User: I'd like to understand what makes a nanobody better against the adenylyl-sulfate kinase of Candidatus Pelagibacteraceae. Here are the two chains, each numbered straight through from its first residue, not by an antibody scheme.
Target sequence, possibly one domain of the kinase: MKHRLIKNKGILFWITGYSGSGKTKISNKIKSFVEKKFGKTIVLSGDNFRQKFKINSYDKKSRIMLGNQYTNFLKIILDQKINIIFTVVGLYDQIRKYNVKKIDNYIEIFIDAKIKDIKINSKKMHYKKKQKNILGIDLKPELPKKSDITIKNNFKISTDQIARKIIDRLNKYEH
Starting nanobody: DVQLVESGGGLVQPGGSLRLSCAASESSFSIYNMAWYRQGPGEQRELVAVILSDGITGYADSVKGRFTISRDNAKNMVYLLMSNLRPEDTAVYYCNRALGGPWGQGTQVTVSS

Predicted starting complex, target first:
């Protein structure tokens, strides 16, 4: 069965999950497939946005506000028929609901990795230092329940294998 | 990091044109995605136009076909050419890195007969 997308709009591939879940590596590994199948594609991330804004608070309200603002930025590019693979923690329902409302071609990909597995396998320093406002430790997430693609990452298979699973699922879409 | 100074605003009649300039301090300007924002009276700041480091551009629906964003990486400049200006384009215009950064003072554009 094929899922149909609007031809004159770019596709947003929203890759969400905890910090350290493998989002960045996976996004880089699927880019060539996405570009071949769906056309011109760029990779962006929310991490640079937060760093450059020097936001003092990573609380729920601030995360939702920034998520919505980034979605507005992404829409401007998507409306030029350019696809975006976007990696973001983004684990609040209001952010994802806003994406559905604003983005014509929205494919949500949840990399479902458990915090315990991330702590063992991740190089991310904020899990190893006592930092505050970490989603899944200090802040309660609102995990997606009905993402278009959900892949469990327990770090027992390679990121190449995870990327292939995502690619297989993306083959169900027509643009 | 990078200081951004907006200029080129002014008073213009409806239908007129202005070119806004954004000068960046001495930095690796060419690697950044840049954007123009505006804030009208009593309004929230809104994204108007973007230009990526590789030259890809994008525009808000309200300005498509009337505004053109460009960059000159050799001069560390971003421009916004505004044509066919309308009273609702009245705002303080700001440039920024598209991924964030501190806001400058902006440049006022007033469209009034």
């Amino acid at each position: 069965m094929k899922h149909r997308l609007i031809k004159n709009k770019g596709i947003l591939f929203w890759i969400t999950g905890y910090s350290g879940s493998g989002k960045t590596k996976i996004s880089n590994k699927i880019k060539s497939f996405v570009e071949k199948k769906f056309g011109k594609t760029i990779v962006l991330s929310g991490d640079n946005f937060r760093q450059k804004f020097k936001i003092n608070s990573y609380d729920k309200k601030s995360r939702i506000m920034l998520g919505n603002q980034y979605t507005n930025f992404l829409k401007i590019i998507l409306d030029q028929k350019i696809n975006i693979i976007f990696t973001v923690v983004g684990l609040y329902d209001q952010i994802r609901k806003y994406n559905v409302k604003k983005i014509d071609n929205y494919i949500e990909i949840f990399i479902d990795a458990k915090i315990k597995d991330i702590k063992i396998n991740s190089k991310k320093m904020h899990y190893k230092k006592k930092q505050k406002n970490i989603l899944g430790i200090d802040l309660k997430p609102e995990l997606p329940k009905k993402s278009d693609i959900t892949i469990k990452n327990n770090f027992k298979i390679s990121t190449d294998q995870i990327a292939r699973k995502i690619i297989d699922r993306l083959n169900k879409y027509e643009h | 990091d990078v200081q951004l100074v907006e200029s080129g605003g002014g008073l213009v009649q409806p239908g007129g044109s202005l070119r806004l300039s954004c000068a960046a301090s001495e930095s690796s300007f060419s690697i950044y995605n840049m954007a123009w924002y505006r804030q009208g009276p009593g309004e929230q700041r809104e994204l108007v136009a973007v230009i990526l480091s590789d030259g890809i551009t994008g525009y808000a629906d309200s300005v498509k076909g009337r505004f053109t964003i460009s960059r000159d990486n050799a001069k560390n400049m971003v421009y916004l050419l505004m044509s066919n200006l309308r009273p609702e384009d009245t705002a303080v215009y700001y440039c920024n890195r598209a991924l964030g950064g501190p806001w400058g003072q902006g440049t006022q554009v007033t469209v009034s007969s």
How does the starting design sit?

Advisor: It lies against a largely greasy patch of the target, built mostly from helix residues such as F49, Y70, F73, I76 and I77, with strand residues I42 and L44 alongside. Everything here, structures and outcomes alike, is computed, not measured. On the binder's side, V50 and L52 in CDR2 and A98 in CDR3 all rest against the target's F73, and L52 also reaches I77. Framework L47 covers F73 and I76. L99 in CDR3 sits on F49 and Y70, while Y32 in CDR1 lies along K52. One feature looks awkward: the binder's D61 is near the target's D79, and both are negatively charged.

User: Start in CDR2, where L52 nestles against the target's F73 and I77. What does the substitution L to F at position 52 do?

Advisor: The mutant scores far below the parent sequence, which here is still the starting design. The model finds no reliable placement for F52. Phenylalanine is also apolar, so greasiness isn't what is lost; its larger, rigid ring probably fits poorly here. The parent stays as it was.

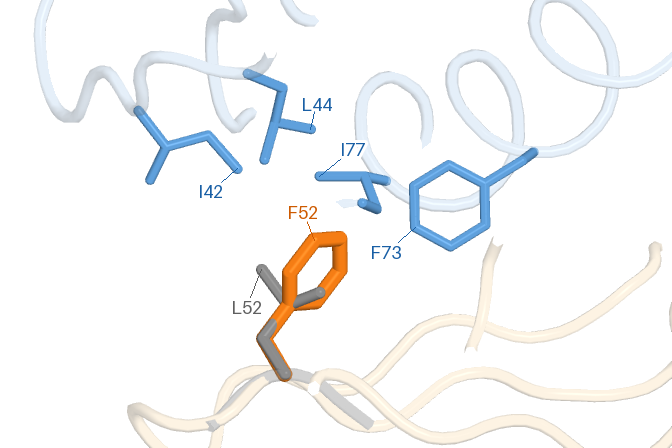
L to F at position 52, laid onto the earlier design's pose, with the old side chain in gray, the new one in orange and target residues I42, L44, F73 and I77 in blue. Throughout, dashed lines are the polar contacts of just the one model drawn; the discussion ignores those that don't recur across predictions.

User: Now CDR3. L99 covers the target's F49 and Y70. What about L to K at position 99?

Advisor: A large predicted loss. K99 has no dependable position in the model. Lysine carries a positive charge that prefers water, and a likely reason is that burying it against two aromatic residues costs more than it returns. L99 remains.

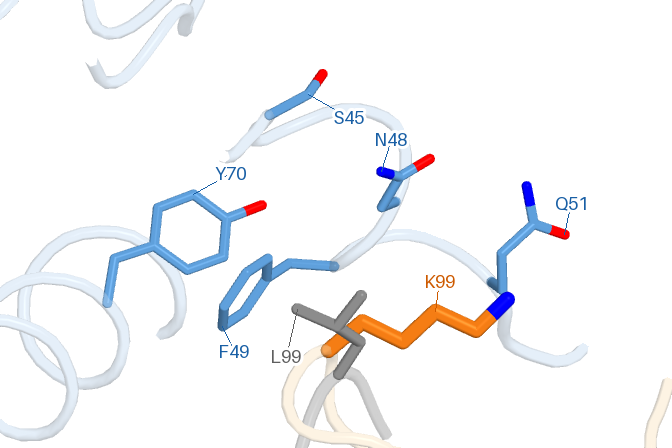
L to K at position 99, with target residues S45, N48, F49, Q51 and Y70.

User: G58, in CDR2, has no side chain and only comes near the target's I76 and Q80. Suppose it becomes leucine, G to L at position 58?

Advisor: Predicted binding is greatly reduced, and the modelled complex can't be trusted to hold one arrangement. Leucine might have been expected to suit the neighboring isoleucine, but there may be little room for a side chain at this point. The parent sequence keeps G58.

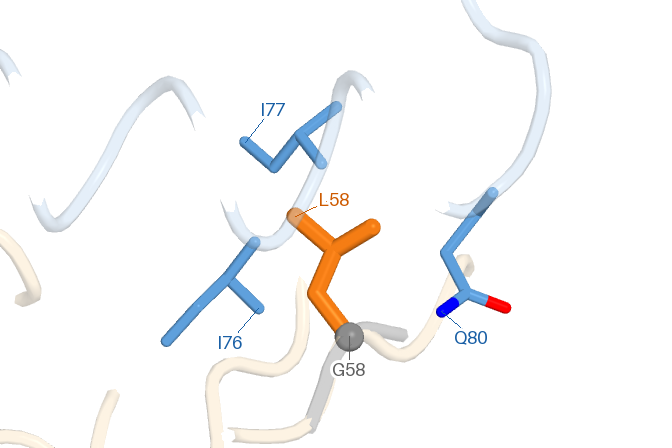
G to L at position 58, laid onto the earlier design's pose, with target residues I76, I77 and Q80.

User: Next door is T57, whose only neighbor on the target is Q80, and that loosely. How does T to A at position 57 fare?

Advisor: This mutant scores above the parent sequence, a plain gain, and becomes the new parent. The backbone of A57 now hydrogen-bonds to the target's Q80. Alanine is smaller than threonine, which may let the backbone come closer.

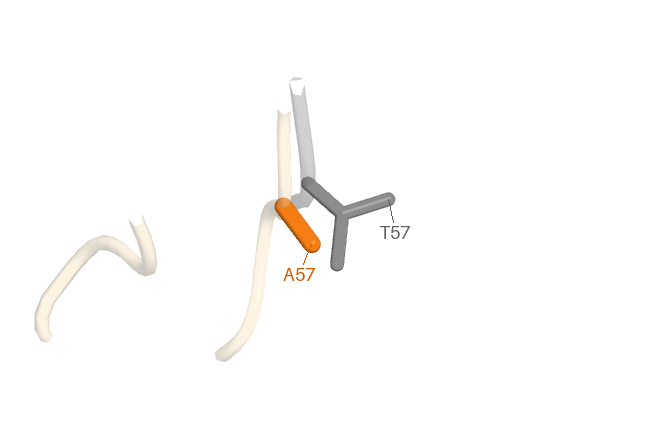
T to A at position 57, where no target residue is close enough to be drawn.

User: With A57 in place, consider two substitutions together: L to G at position 52 and A to E at position 98. L52 touches F73 and I77, and A98 touches F73.

Advisor: The pair brings a large predicted loss, with no trustworthy pose for either new residue. Glycine gives up leucine's apolar side chain, and glutamate brings a negative charge beside an aromatic ring. Either could do harm, and the pair can't say which matters more. Neither is kept.

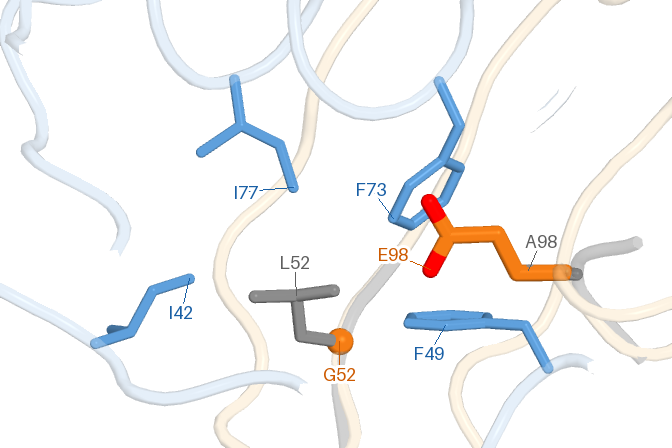
L to G at position 52 and A to E at position 98, laid onto the earlier design's pose, with target residues I42, F49, F73 and I77.

User: Try adding aromatic rings: N to F at position 33 in CDR1, and G to F at position 100 in CDR3. N33 lies on the target's F49, while G100 has no lasting contact.

Advisor: Predicted binding is essentially unchanged, so the parent sequence stands. Yet the contacts multiply. F33 reaches L44, F49, K52, F53 and F73; F100 meets I55, M65, L66 and Q69; and A98 picks up F53. Those contacts don't explain why there is no gain. More touching surface is evidently not enough by itself.

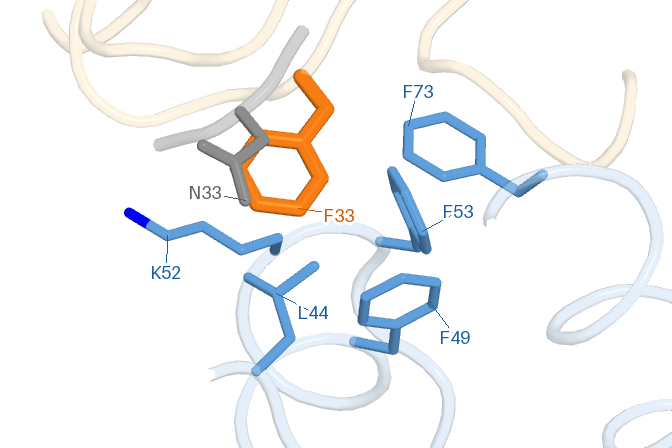
N to F at position 33, with target residues L44, F49, K52, F53 and F73.

User: A98 sits on the target's F73. What if it alone changes, A to R at position 98?

Advisor: The mutant scores below the parent sequence, and the binder settles in a different pose. There, the side chain of R98 hydrogen-bonds to the backbone of the target's V100, I103 and D104. A long, charged side chain is probably a poor replacement for a small one beside F73. Alanine stays.

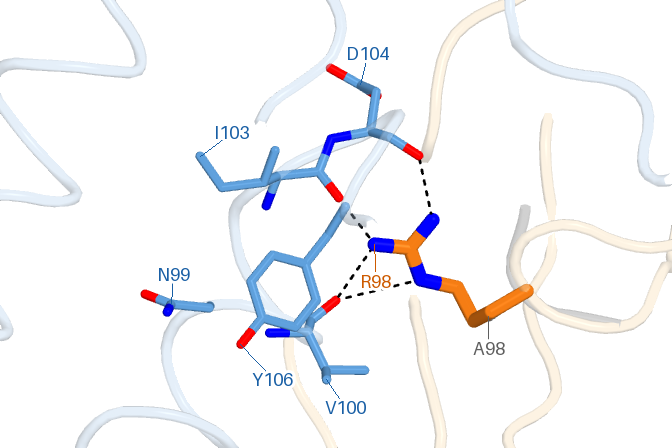
A to R at position 98, with the old binder laid onto the new pose and target residues N99, V100, I103, D104 and Y106.

User: Back to G58, close to I76 and Q80. Serine is far smaller than leucine. Does G to S at position 58 behave differently?

Advisor: No, there is again a large predicted loss, and the model can't place S58 with any assurance. Since even this small side chain fails, bulk may not be the whole story; glycine's unusual backbone flexibility may matter too. G58 is retained.

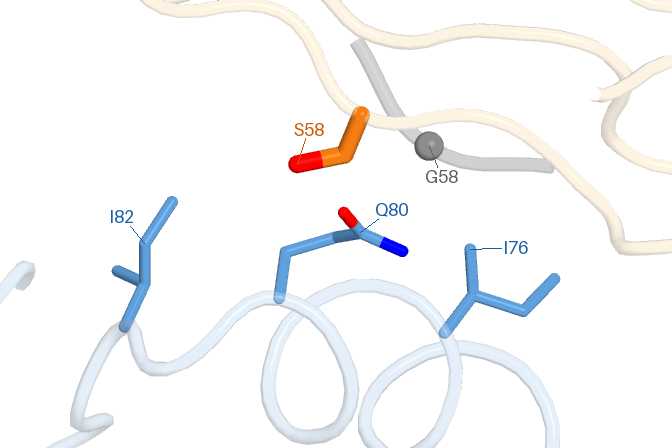
G to S at position 58, with target residues I76, Q80 and I82.

User: In the current parent, L99 covers F49, Q69, Y70 and F73 on the target. What follows from L to V at position 99?

Advisor: Predicted binding is greatly improved, and the parent sequence now carries V99 along with A57. V99 still meets F49, Q69 and Y70, trades F73 for L66, and the backbone of neighboring G100 gains a hydrogen bond to Q69. Valine keeps the apolar character in a shorter side chain, which may let this loop settle better.

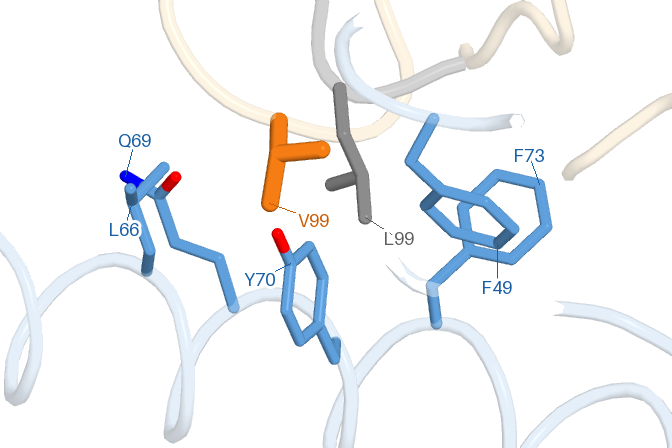
L to V at position 99, with target residues F49, L66, Q69, Y70 and F73.

User: Now Y to F at position 32 with L to G at position 52. The side chain of Y32 hydrogen-bonds to the backbone of the target's Q51 and K52 and lies against both; L52 touches L44 and F73.

Advisor: This double mutant falls far below the parent sequence, without a believable pose. Phenylalanine lacks tyrosine's hydroxyl, so it can't make those hydrogen bonds, and glycine removes an apolar side chain. Which loss weighs more is unresolved. Both substitutions are dropped.

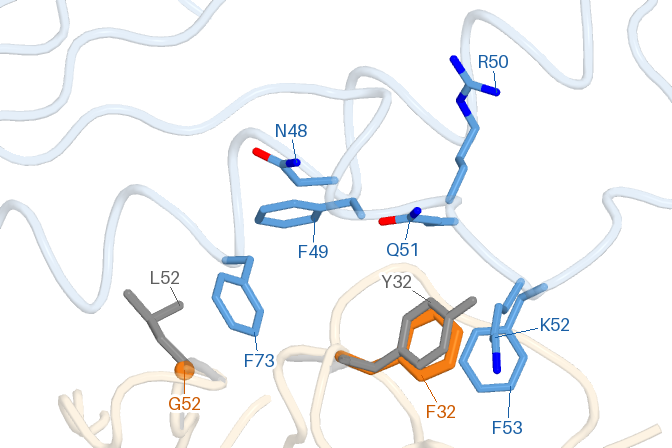
Y to F at position 32 and L to G at position 52, laid onto the earlier design's pose, with target residues N48, F49, R50, Q51, K52, F53 and F73.

User: Y32 can be tested with another partner: Y to R at position 32 and S to N at position 28, also in CDR1. S28 merely approaches K52, while Y32 has the contacts you just described.

Advisor: About level with the parent sequence, which is not replaced. R32 keeps only a loose approach to Q51, and N28 has no lasting contact. Elsewhere, L47 gains F73, and R97 moves from F53 to Q51. The new contact at L47 may offset what is lost at Y32, though that is a guess. In this pairing, at least, tyrosine's hydrogen bonds don't appear indispensable.

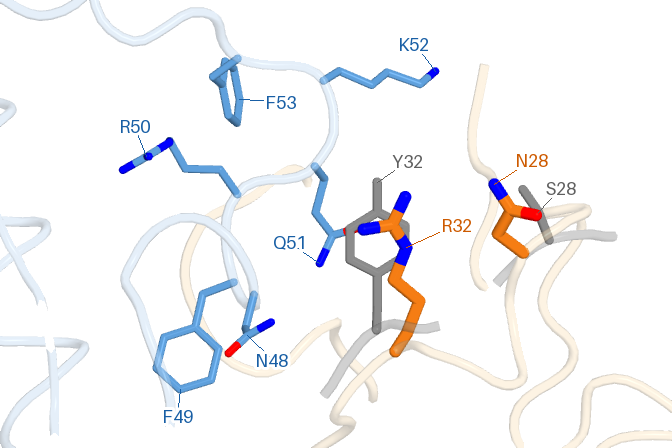
Y to R at position 32 and S to N at position 28, with target residues N48, F49, R50, Q51, K52 and F53.

User: Two CDR2 substitutions next: I to F at position 56 and G to V at position 58. I56 is loosely placed near I42, I77 and I82, and G58 near I76, I77 and Q80.

Advisor: A large predicted loss, and no settled position for either residue. Both new side chains are apolar but larger, so crowding is a plausible cause. The result can't be divided between them, though it agrees with the earlier failures at position 58. The parent sequence is unaltered.

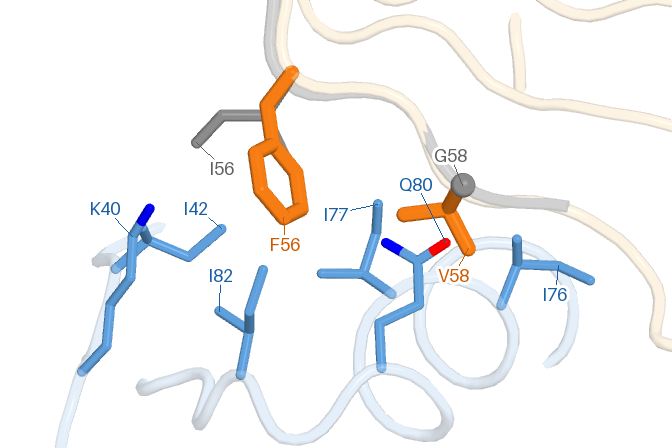
I to F at position 56 and G to V at position 58, laid onto the earlier design's pose, with target residues K40, I42, I76, I77, Q80 and I82.

User: What about Y to V at position 59 together with A to G at position 98? Y59, in CDR2, hovers near I76 and Q80, and A98 rests on F49 and F73.

Advisor: The mutant scores above the parent sequence, a plain gain, so V59 and G98 join A57 and V99. Both new residues have only light contact: V59 near I76, G98 near F49 and F73. Around them, L47 now meets N72 and F73, and I56 meets I77, while R97 loses F53. Smaller side chains may let their neighbors approach, but the two substitutions can't be credited separately.

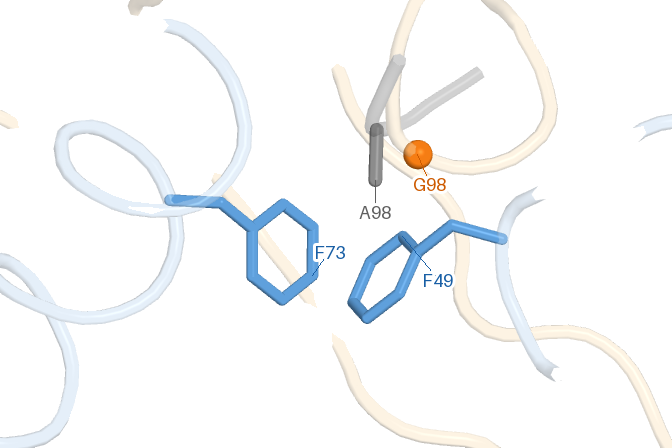
A to G at position 98, with target residues F49 and F73.

User: V50 is central to CDR2, touching F73, I76 and I77. Would V to L at position 50 help?

Advisor: It scores below the parent sequence, so V50 stays. L50 keeps all three contacts and adds F53, L52 gains I77, and I56 gains I42. However, V99 loses F49. The larger leucine may disturb that better-placed CDR3 contact.

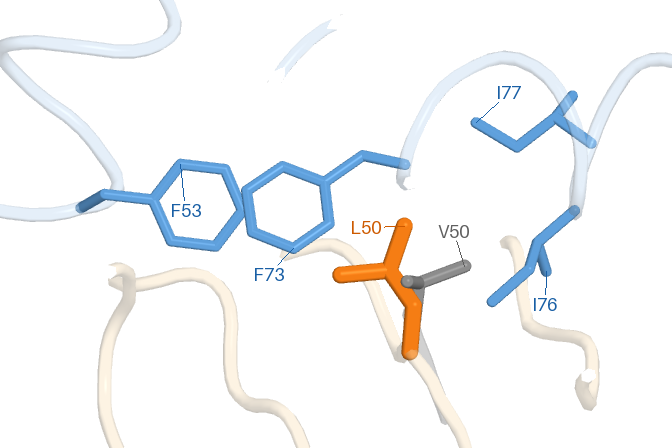
V to L at position 50, with target residues F53, F73, I76 and I77.

User: And G to A at position 101, in CDR3? G101 only skirts the target's Q51.

Advisor: Predicted binding is unchanged, and G101 is kept. A101 lies loosely near F53 instead. One extra methyl group at the edge of the contact probably has little to act on.

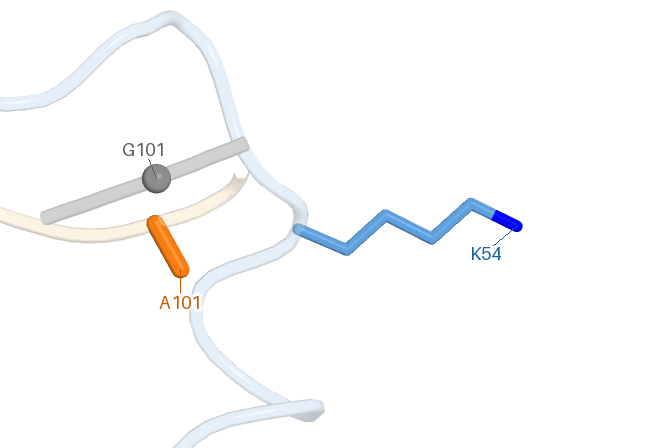
G to A at position 101, with target residue K54.

User: Return to L52, which now touches F73. How does L to I at position 52 compare?

Advisor: It matches the parent sequence, which remains in place. I52 also sits on F73, although I56 loses I77. Isoleucine is apolar and the same size as leucine, which likely explains the tie.

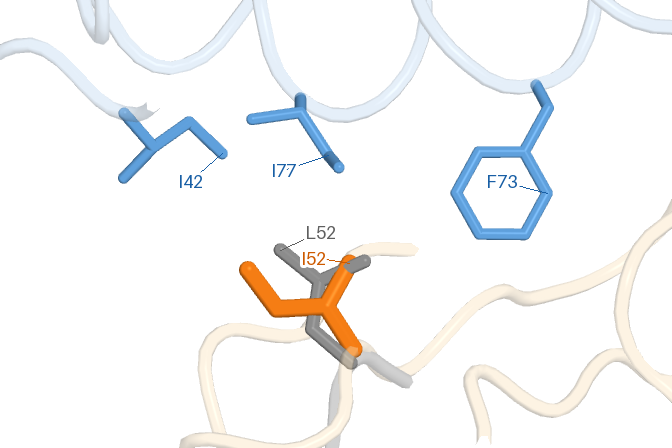
L to I at position 52, with target residues I42, F73 and I77.

User: Finally, G98 lies lightly near F49 and F73. What does G to F at position 98 do?

Advisor: A large predicted loss, with the binder shifted into another pose where F98 touches L44 and I77. The bulky ring probably can't fit where glycine sat. G98 stays.

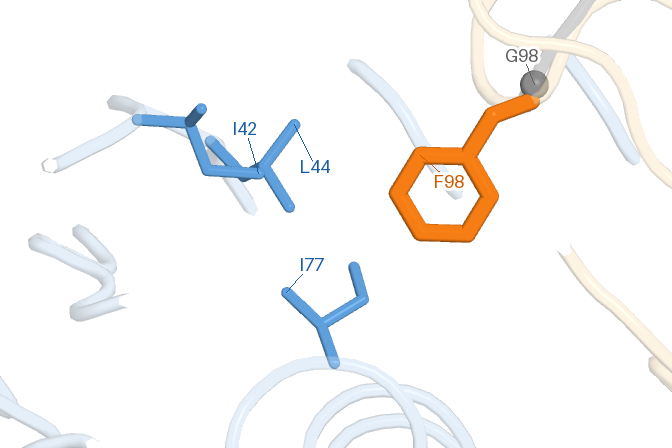
G to F at position 98, with the old binder laid onto the new pose and target residues I42, L44 and I77.

User: So which design ends up best, and what does this target want from a binder?

Advisor: The best is the parent sequence carrying T to A at position 57, L to V at 99, Y to V at 59 and A to G at 98. It scores far above the starting design, and its modelled interface is confident.
Final nanobody: DVQLVESGGGLVQPGGSLRLSCAASESSFSIYNMAWYRQGPGEQRELVAVILSDGIAGVADSVKGRFTISRDNAKNMVYLLMSNLRPEDTAVYYCNRGVGGPWGQGTQVTVSS

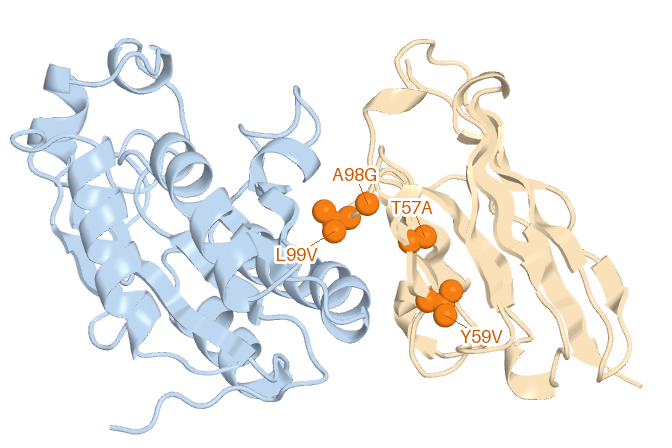
The whole final complex, with the target in pale blue, the binder in pale orange and the side chains that differ from the start as orange spheres.

The predictions favor modest, apolar side chains against the helix patch around F73. L47, V50 and position 52 supply much of that contact. Position 52 accepts leucine or isoleucine but not phenylalanine; glycine failed there only alongside other changes. At position 50, valine is preferred to leucine. Position 99 matters greatly: valine suits the site formed by F49, L66, Q69 and Y70, and lysine does not.

Some places call for very little side chain. Glycine at 58 looks essential, since leucine and serine each failed alone. Alanine at 57 is favored, with its backbone bonded to Q80. Position 98 seems to want something small: arginine and phenylalanine both lost and shifted the pose, while glycine came in with a gain shared with valine at 59.

What to avoid, then, is charge pressed against the aromatic residues and bulk in tight spots. Extra contacts are no guarantee either, as the added rings at 33 and 100 show. Position 32 remains unclear, because it was only changed in pairs. So does D61, still facing the like-charged D79 and never varied. Whether any of these designs truly binds is unknown.